Our target is a winged helix DNA-binding domain-containing protein from Actinomycetes.

Here is the target sequence: MNSTNRRHPRLDLNPAFTNPLRFSLMAALSGAESLTFKYARDFLDTTDSTLSKHISALEELGYVQVSKGFAGKFPQTSIKLSGAGKRAWRDHLDVLRAIAQSGPAPS

And here is the starting nanobody, numbered sequentially along its chain: QLQLVESGGGLVQAGGSLRLSCTASGSSDILGWFRQGPGKEREFVAVISTGGGSTYYVDSVKGRFTISRDNAKNTLYLQMNSLKSEDTAVYYCAAIILEPPVYLYWGKGTRVTVSS

Predicted structure:
């Protein structure tokens, strides 16, 4: 069988991360030990309800861990990547890097 | 800061075609399109490597949509053929920088309405 000359014919992006807000949240979390909910909301320029929905979806998938505590009297929620979340994010970026490094197919 | 400006949206009948354009103010590793339908979350449509050699599409648009770019004009295109009502959405141009910190830029969007 003659191979097609596609460099990456079976590249699959993780559908959990194709949403732009989730993508940006994962990117921010990957660069930090953890983020507070307020910091993440403000950094991503989103609302409490929208951010909470996406955090819950990622938590259900096992990609983030949510910690609840207090800053003085006030509740404070923090979010960090789980081990599975770090691996899933790395794999997603590897697919994107493979796409980005593809030039015109070598002859 | 990377600026992205979309254009080319409009009203089109089902089965019709439309071509979207996006101009970018700088460079990135990947360019692409996302869309957001009524009452839905924003979803991935297509990406192209900045050199134009590799493309990737969500299954629902394969064979109908073609992403391309013109490097001389720093312009990204999405040719949309055989349009269906389910393609009705605001379409957003996007750019991804993969060197840490990883960052996603996207524009204000252009509206596409597919009528029966």
């Amino acid at each position: 069988m003659n191979s097609t000359n596609r460099r990456h014919p079976r590249l699959d992006l993780n559908p959990a991360f194709t949403n732009p807000l989730r993508f940006s949240l994962m990117a921010a979390l990957s660069g930090a030990e953890s983020l507070t909910f307020k910091y993440a909301r403000d950094f991503l320029d989103t609302t409490d309800s929208t951010l909470s929905k996406h955090i819950s979806a990622l938590e259900e998938l096992g990609y983030v861990q949510v910690s609840k505590g207090f800053a003085g009297k006030f509740p404070q929620t923090s979010i960090k990547l789980s081990g599975a979340g770090k691996r899933a994010w790395r794999d997603h970026l590897d697919v994107l890097r493979a796409i980005a490094q593809s030039g015109p197919a070598p002859s | 800061q990377l600026q992205l400006v979309e254009s080319g949206g409009g009203l089109v009948q089902a089965g019709g075609s439309l071509r979207l354009s996006c101009t970018a103010s700088g460079s990135s590793d990947i360019l692409g399109w996302f869309r957001q339908g009524p009452g839905k979350e924003r979803e991935f449509v297509a990406v192209i490597s900045t050199g134009g050699g590799s493309t990737y599409y969500v299954d629902s648009v394969k064979g109908r949509f073609t992403i391309s770019r013109d490097n001389a004009k720093n312009t990204l295109y999405l040719q949309m053929n055989s349009l269906k009502s389910e393609d009705t959405a605001v379409y957003y141009c996007a750019a991804i920088i993969l060197e840490p910190p990883v960052y996603l830029y996207w524009g204000k969007g252009t509206r596409v309405t597919v009528s029966s």

Every structure and binding effect that follows is computed rather than measured.

We begin with S54G+Y103F. The binder's S54 only grazes the target's I99 and S102, and its Y103 just brushes target F43. In the presence of these swaps, predicted binding appears enhanced, and this design becomes our baseline. Both positions stay peripheral, with G54 now also near target G103. Binder S49, meanwhile, trades its contact with target I99 for a hydrogen bond to the backbone of A100. Glycine may let the loop settle differently, but we can't separate the two swaps.

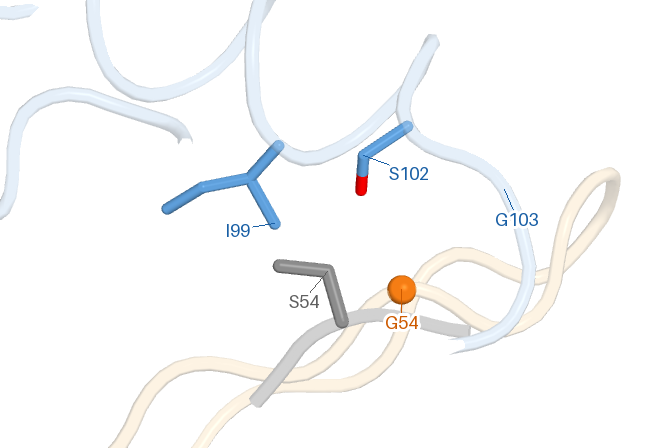
Here is S54G beside target I99, S102 and G103, with the old side chain in gray, the new residue in orange and the target's residues in blue. Throughout, dashed lines are the polar contacts of just the one model drawn; the text follows the consensus of the predictions, so the two can differ.

Next comes D29E+I30L+F103Y, which restores the tyrosine. Binder D29 skims target A100, I30 rests on target L96 and A100, and F103 hardly reaches target F43. Within the binder, this change increases modelled affinity, so we carry it forward. E29 stays at the edge, but L30 adds target I99 and Y103 settles against target F43, while S49 loses its hydrogen bond. Fuller hydrophobic packing plausibly outweighs that loss.

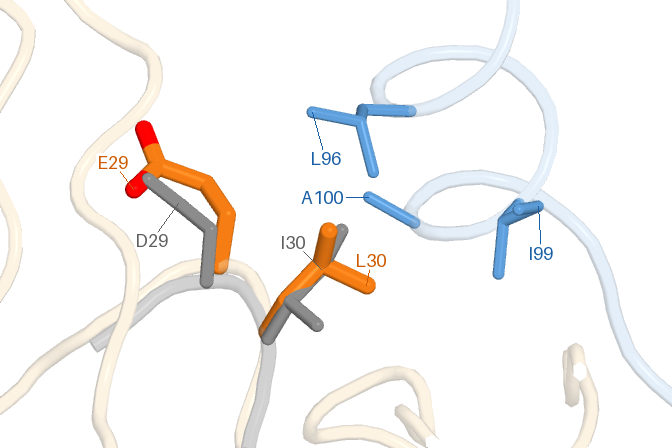
I30L and D29E are shown with target L96, I99 and A100.

Now consider L30V+G54R+Y56M. Binder L30 covers target L96, I99 and A100, and G54 shares a backbone hydrogen bond with target S102. Y56 lies across target L11, D12, L13 and I99, hydrogen bonding to the L13 backbone. Set against the baseline, this variant's predicted affinity comes out far behind, with no reliable bound structure, so we drop it. Valine has less reach, arginine restricts the backbone more than glycine, and methionine lacks tyrosine's ring and hydroxyl. Any of these could matter.

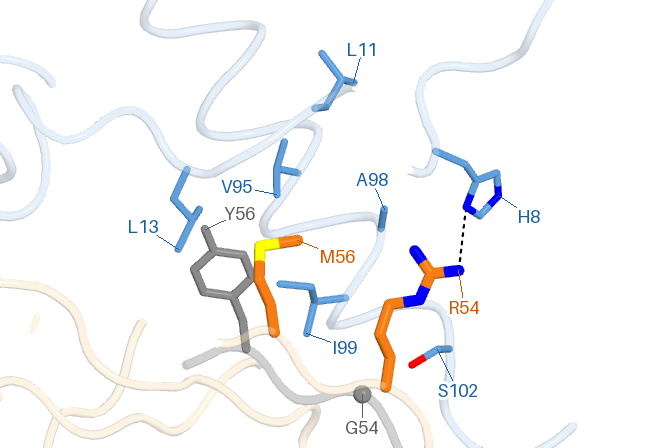
Y56M and G54R appear among target residues including L11, L13, I99 and S102.

In V47F+G54H+L98M, that glycine changes again. So do binder V47, which touches target I99, and L98, which lies against target L96 and R97 and makes a backbone hydrogen bond to R97. With these swaps in place, the target is predicted to be engaged far worse than by the baseline. No convincing complex emerges. Crowding by the new rings is one possibility.

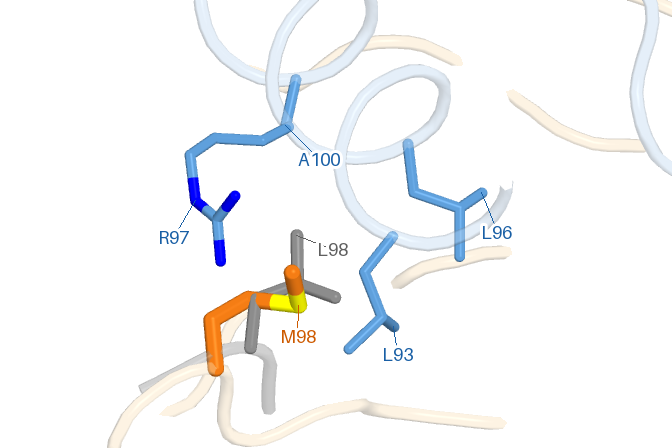
L98M is drawn with target L93, L96, R97 and A100.

What about S49V alone? This small binder serine sits against target A100. Our calculations indicate that the swap strongly disfavors complex formation, and the binder can no longer be placed with confidence. Valine is only a little larger, which suggests that the site has little room to spare, or needs the hydroxyl.

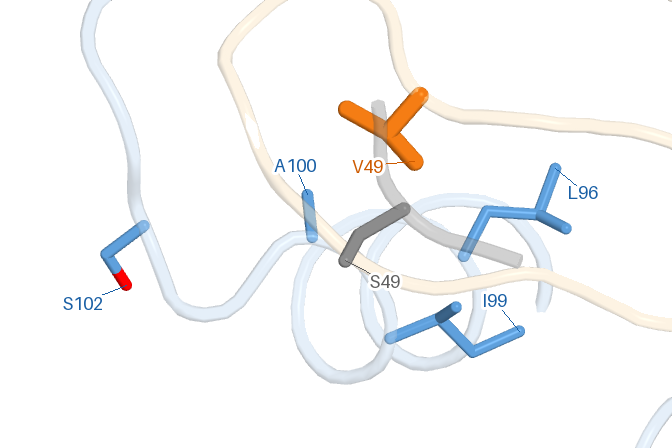
S49V is shown near target L96, I99, A100 and S102.

E29L changes a binder glutamate that only skims target A100. The binder with this swap is expected to bind less avidly than the baseline, so E29 stays. L29 finds no steady partner, L30 loses target I99, and Y56 loses its hydrogen bond to the backbone of target L13. Perhaps a polar, solvent-facing residue here helps position its neighbors.

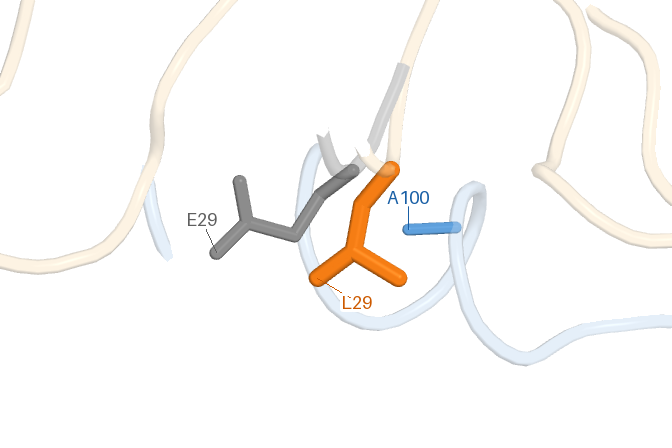
E29L is shown with target A100.

L30F+I96F brings in two aromatic rings. Binder L30 sits on target L96, I99 and A100, while binder I96 meets target F23. In the presence of this pair, predicted binding appears greatly diminished, and there is no dependable structure to inspect. Phenylalanine may be too bulky at position 30, but either swap could be responsible.

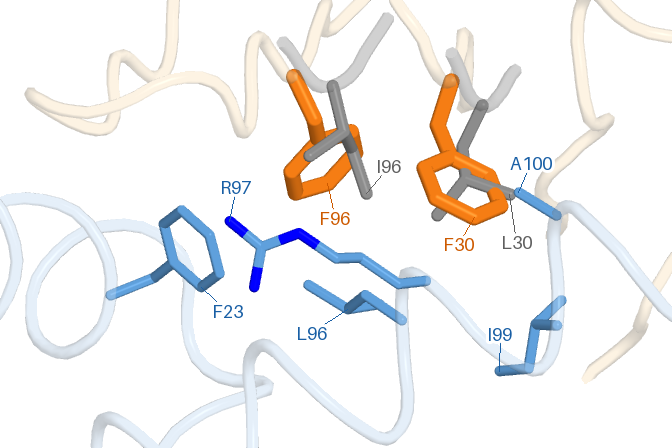
L30F and I96F appear with target F23, L96, R97, I99 and A100.

L98H replaces the binder leucine that lies against target L96 and R97. This change sharply decreases computed affinity and leaves the binding mode uncertain. A flat, polar imidazole is probably a poor partner for a leucine and the aliphatic stem of an arginine.

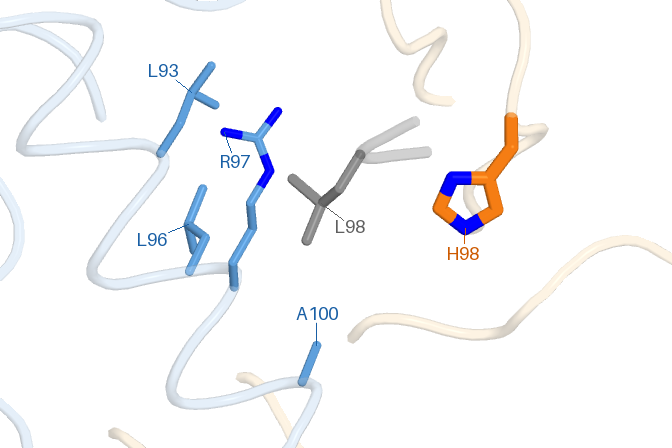
L98H is laid onto the earlier design's pose with target L93, L96, R97 and A100.

Now take I96W, replacing the binder isoleucine that meets target F23. This variant's predicted affinity comes out ahead, and it becomes the baseline. W96 keeps the same partner, so the gain doesn't seem to come from reaching a new residue. More likely, the broad indole ring covers the target's phenylalanine better than isoleucine does.

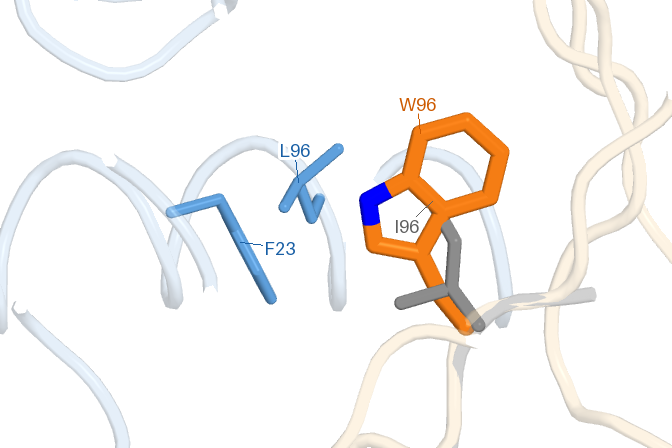
I96W is shown with target F23 and L96.

We turn to G52L+Y56L+V102E. Binder G52 brushes target G103 and A105, Y56 spans target D12, L13 and I99, and V102 nestles against target F23, A27 and L93. With these swaps in place, the target is predicted to be engaged less well than by the baseline. L52 remains peripheral, and L56 touches target L11 and I99 but lacks the hydrogen bond to L13. E102 gives up target A27 and forms a salt bridge with R97. Contacts shift elsewhere too, with binder E41 and R42 losing their hydrogen bonds to target N19. The new interactions apparently don't repay the losses.

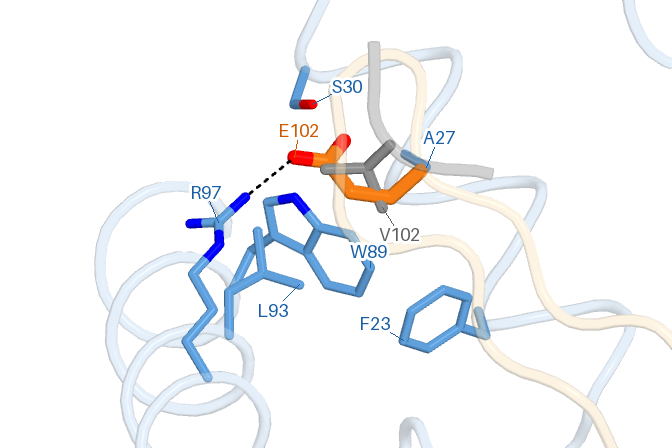
V102E appears among target residues including F23, A27, L93 and R97.

S49R+G53Q changes the binder serine on target A100 and a glycine whose backbone hydrogen bonds to that of target G103. Our calculations indicate that the pair strongly disfavors complex formation. R49 still touches A100 and even bonds to its backbone, but Q53 loses the G103 bond and merely grazes target P104. The longer side chains may hold this binder loop away from the target's tail.

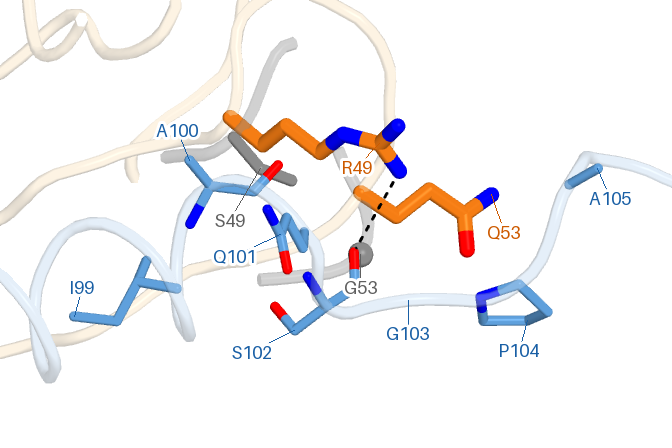
S49R and G53Q are drawn along the target stretch from I99 to A105.

Next is G54T+W96F+L104E. Binder G54 now only skims target I99, S102 and G103, W96 covers target F23, and L104 rests on target P20 and F23. This design is expected to bind far less avidly than the baseline. T54 meets target I99 and hydrogen bonds to S102, F96 keeps target F23, and E104 trades target P20 for a hydrogen bond to S24. Binder E41 gains target H54, but R42 loses its bond to target N19, and F44 leaves target L13 and T18. A charge on the hydrophobic patch may displace the binder, though the other swaps could contribute.

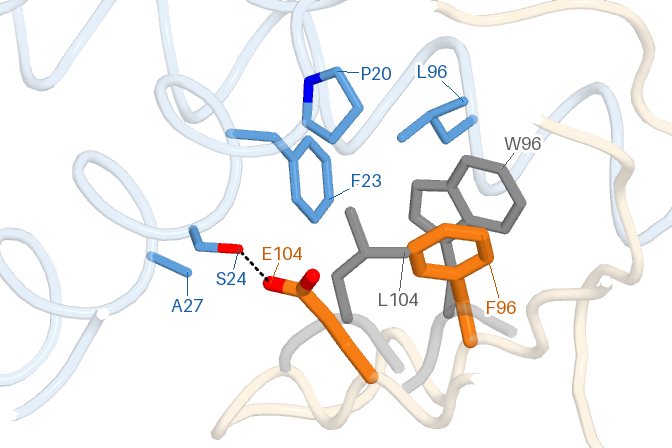
L104E and W96F are shown with target P20, F23, S24, A27 and L96.

T55P alters a binder threonine that scarcely reaches target I99. In its presence, predicted binding appears diminished. P55 has no stable contact, and neighboring Y56 loses target D12 and its bond to the L13 backbone. Proline's rigid backbone probably nudges the tyrosine out of position.

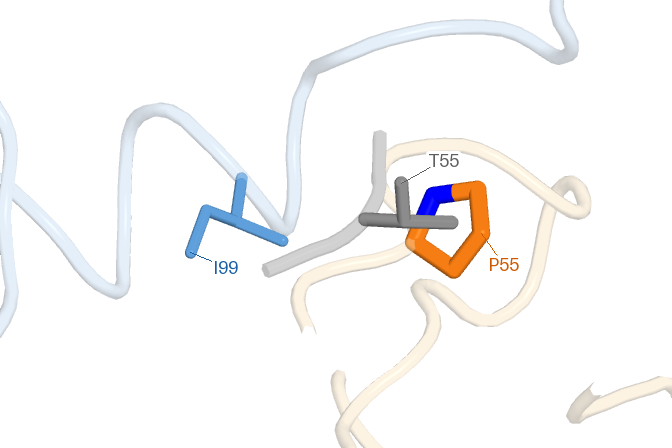
T55P is drawn beside target I99.

W96Y+V102S changes two binder residues that share target F23, with V102 also touching target A27 and L93. The change greatly decreases modelled affinity, leaving no trustworthy complex. Both replacements are smaller and more polar, so they may cover this hydrophobic surface poorly.

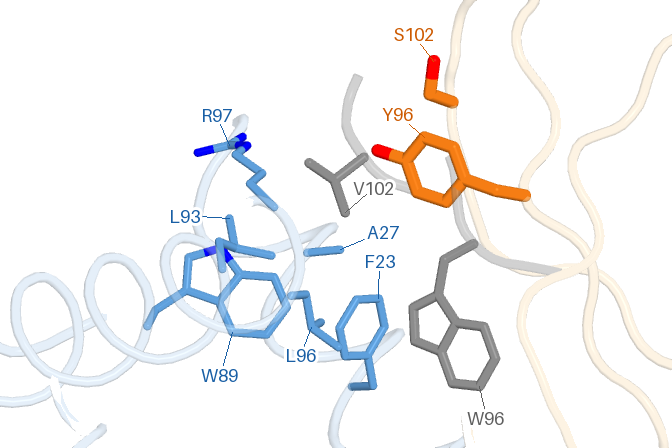
V102S and W96Y are laid onto the earlier design's pose near target F23, A27, L93 and L96.

With E29F+L30M+V102W, we revisit the binder's glutamate near target A100, its leucine on target L96, I99 and A100, and that same valine. Set against the baseline, predicted affinity comes out far behind, and no clear docking arrangement emerges. Tryptophan may overfill the valine's site, but its effect isn't isolated.

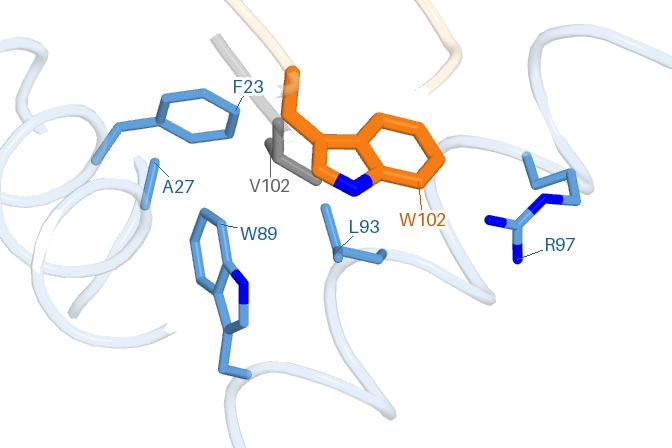
V102W appears with target F23, A27, W89, L93 and R97.

L104D replaces just the binder leucine on target P20 and F23. With it in place, the target is predicted to be engaged far worse than by the baseline, and the complex is uncertain. Aspartate likely sacrifices hydrophobic packing and is costly to strip of water, which also fits the design containing L104E.

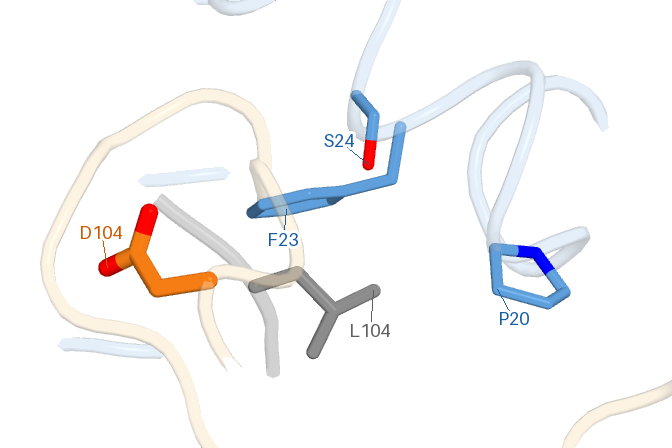
L104D is laid onto the earlier design's pose with target P20, F23 and S24.

S49W returns us to the binder serine against target A100. Our calculations indicate that it strongly disfavors complex formation, with no credible bound structure. As with valine and arginine, limited space is a plausible reason.

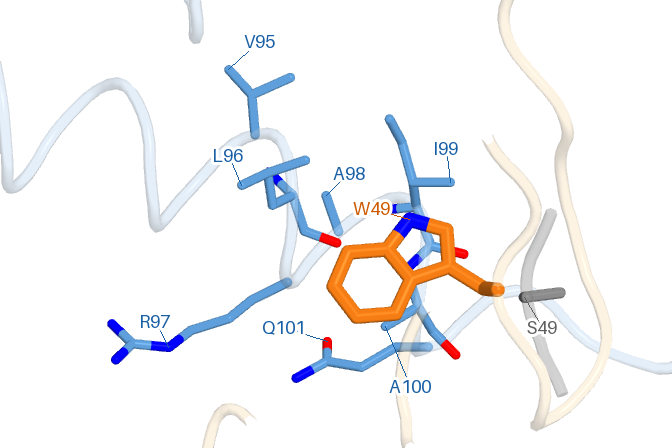
S49W is laid onto the earlier design's pose beside target V95 through Q101.

Consider S49I+G51H+W96Y. Binder S49 touches target A100, G51 shares a backbone hydrogen bond with target A105, and W96 covers target F23. This binder is expected to bind far less avidly than the baseline, and it can't be placed reliably. Crowding at position 49 might be enough, although losing the glycine or the indole could also hurt.

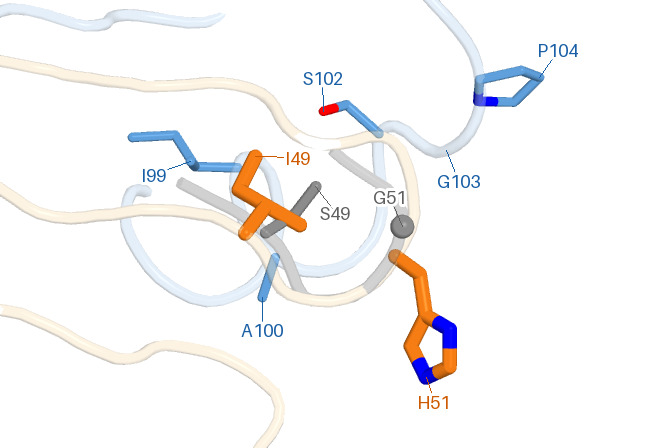
S49I and G51H are shown with target I99, A100, S102, G103 and P104.

Our best design overall therefore carries D29E+I30L+S54G+I96W. It is predicted to bind far better than the starting nanobody, with a confidently modelled interface.

Here is its sequence: QLQLVESGGGLVQAGGSLRLSCTASGSSELLGWFRQGPGKEREFVAVISTGGGGTYYVDSVKGRFTISRDNAKNTLYLQMNSLKSEDTAVYYCAAWILEPPVYLYWGKGTRVTVSS

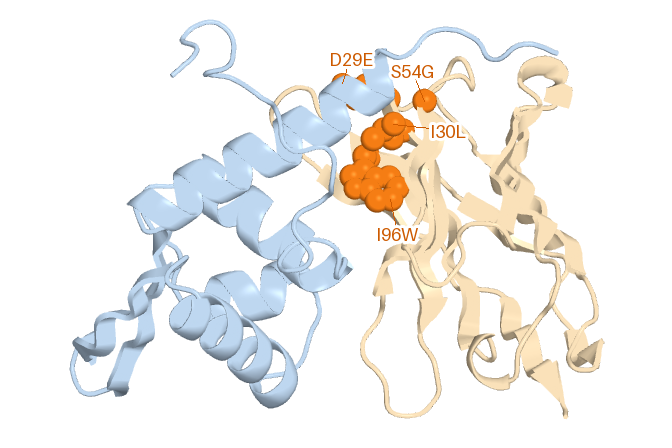
The whole complex shows the target in pale blue and the binder in pale orange, with side chains that differ from the start as orange spheres.

So what does this target want? The predictions favor well-fitted hydrophobic cover for its helices. Around target P20 and F23, that means tryptophan at binder position 96, valine at 102 and leucine at 104, supported by binder F34 and W106. Along target L96 to A100, it means the binder's aliphatic L30, V47 and L98, with a small serine at 49.

Around this core, they favor binder Y56 and F44 against target L13, binder E41 paired with target K53, and the binder's R42 backbone bonded to target N19. They also favor a glycine-rich loop at binder positions 51 to 54, whose backbone bonds to target G103 and A105, and glutamate over leucine at 29. They argue against enlarging position 49, putting proline beside Y56, or bringing polar or charged side chains to 98, 104 and probably 102, even where a new hydrogen bond or salt bridge is on offer.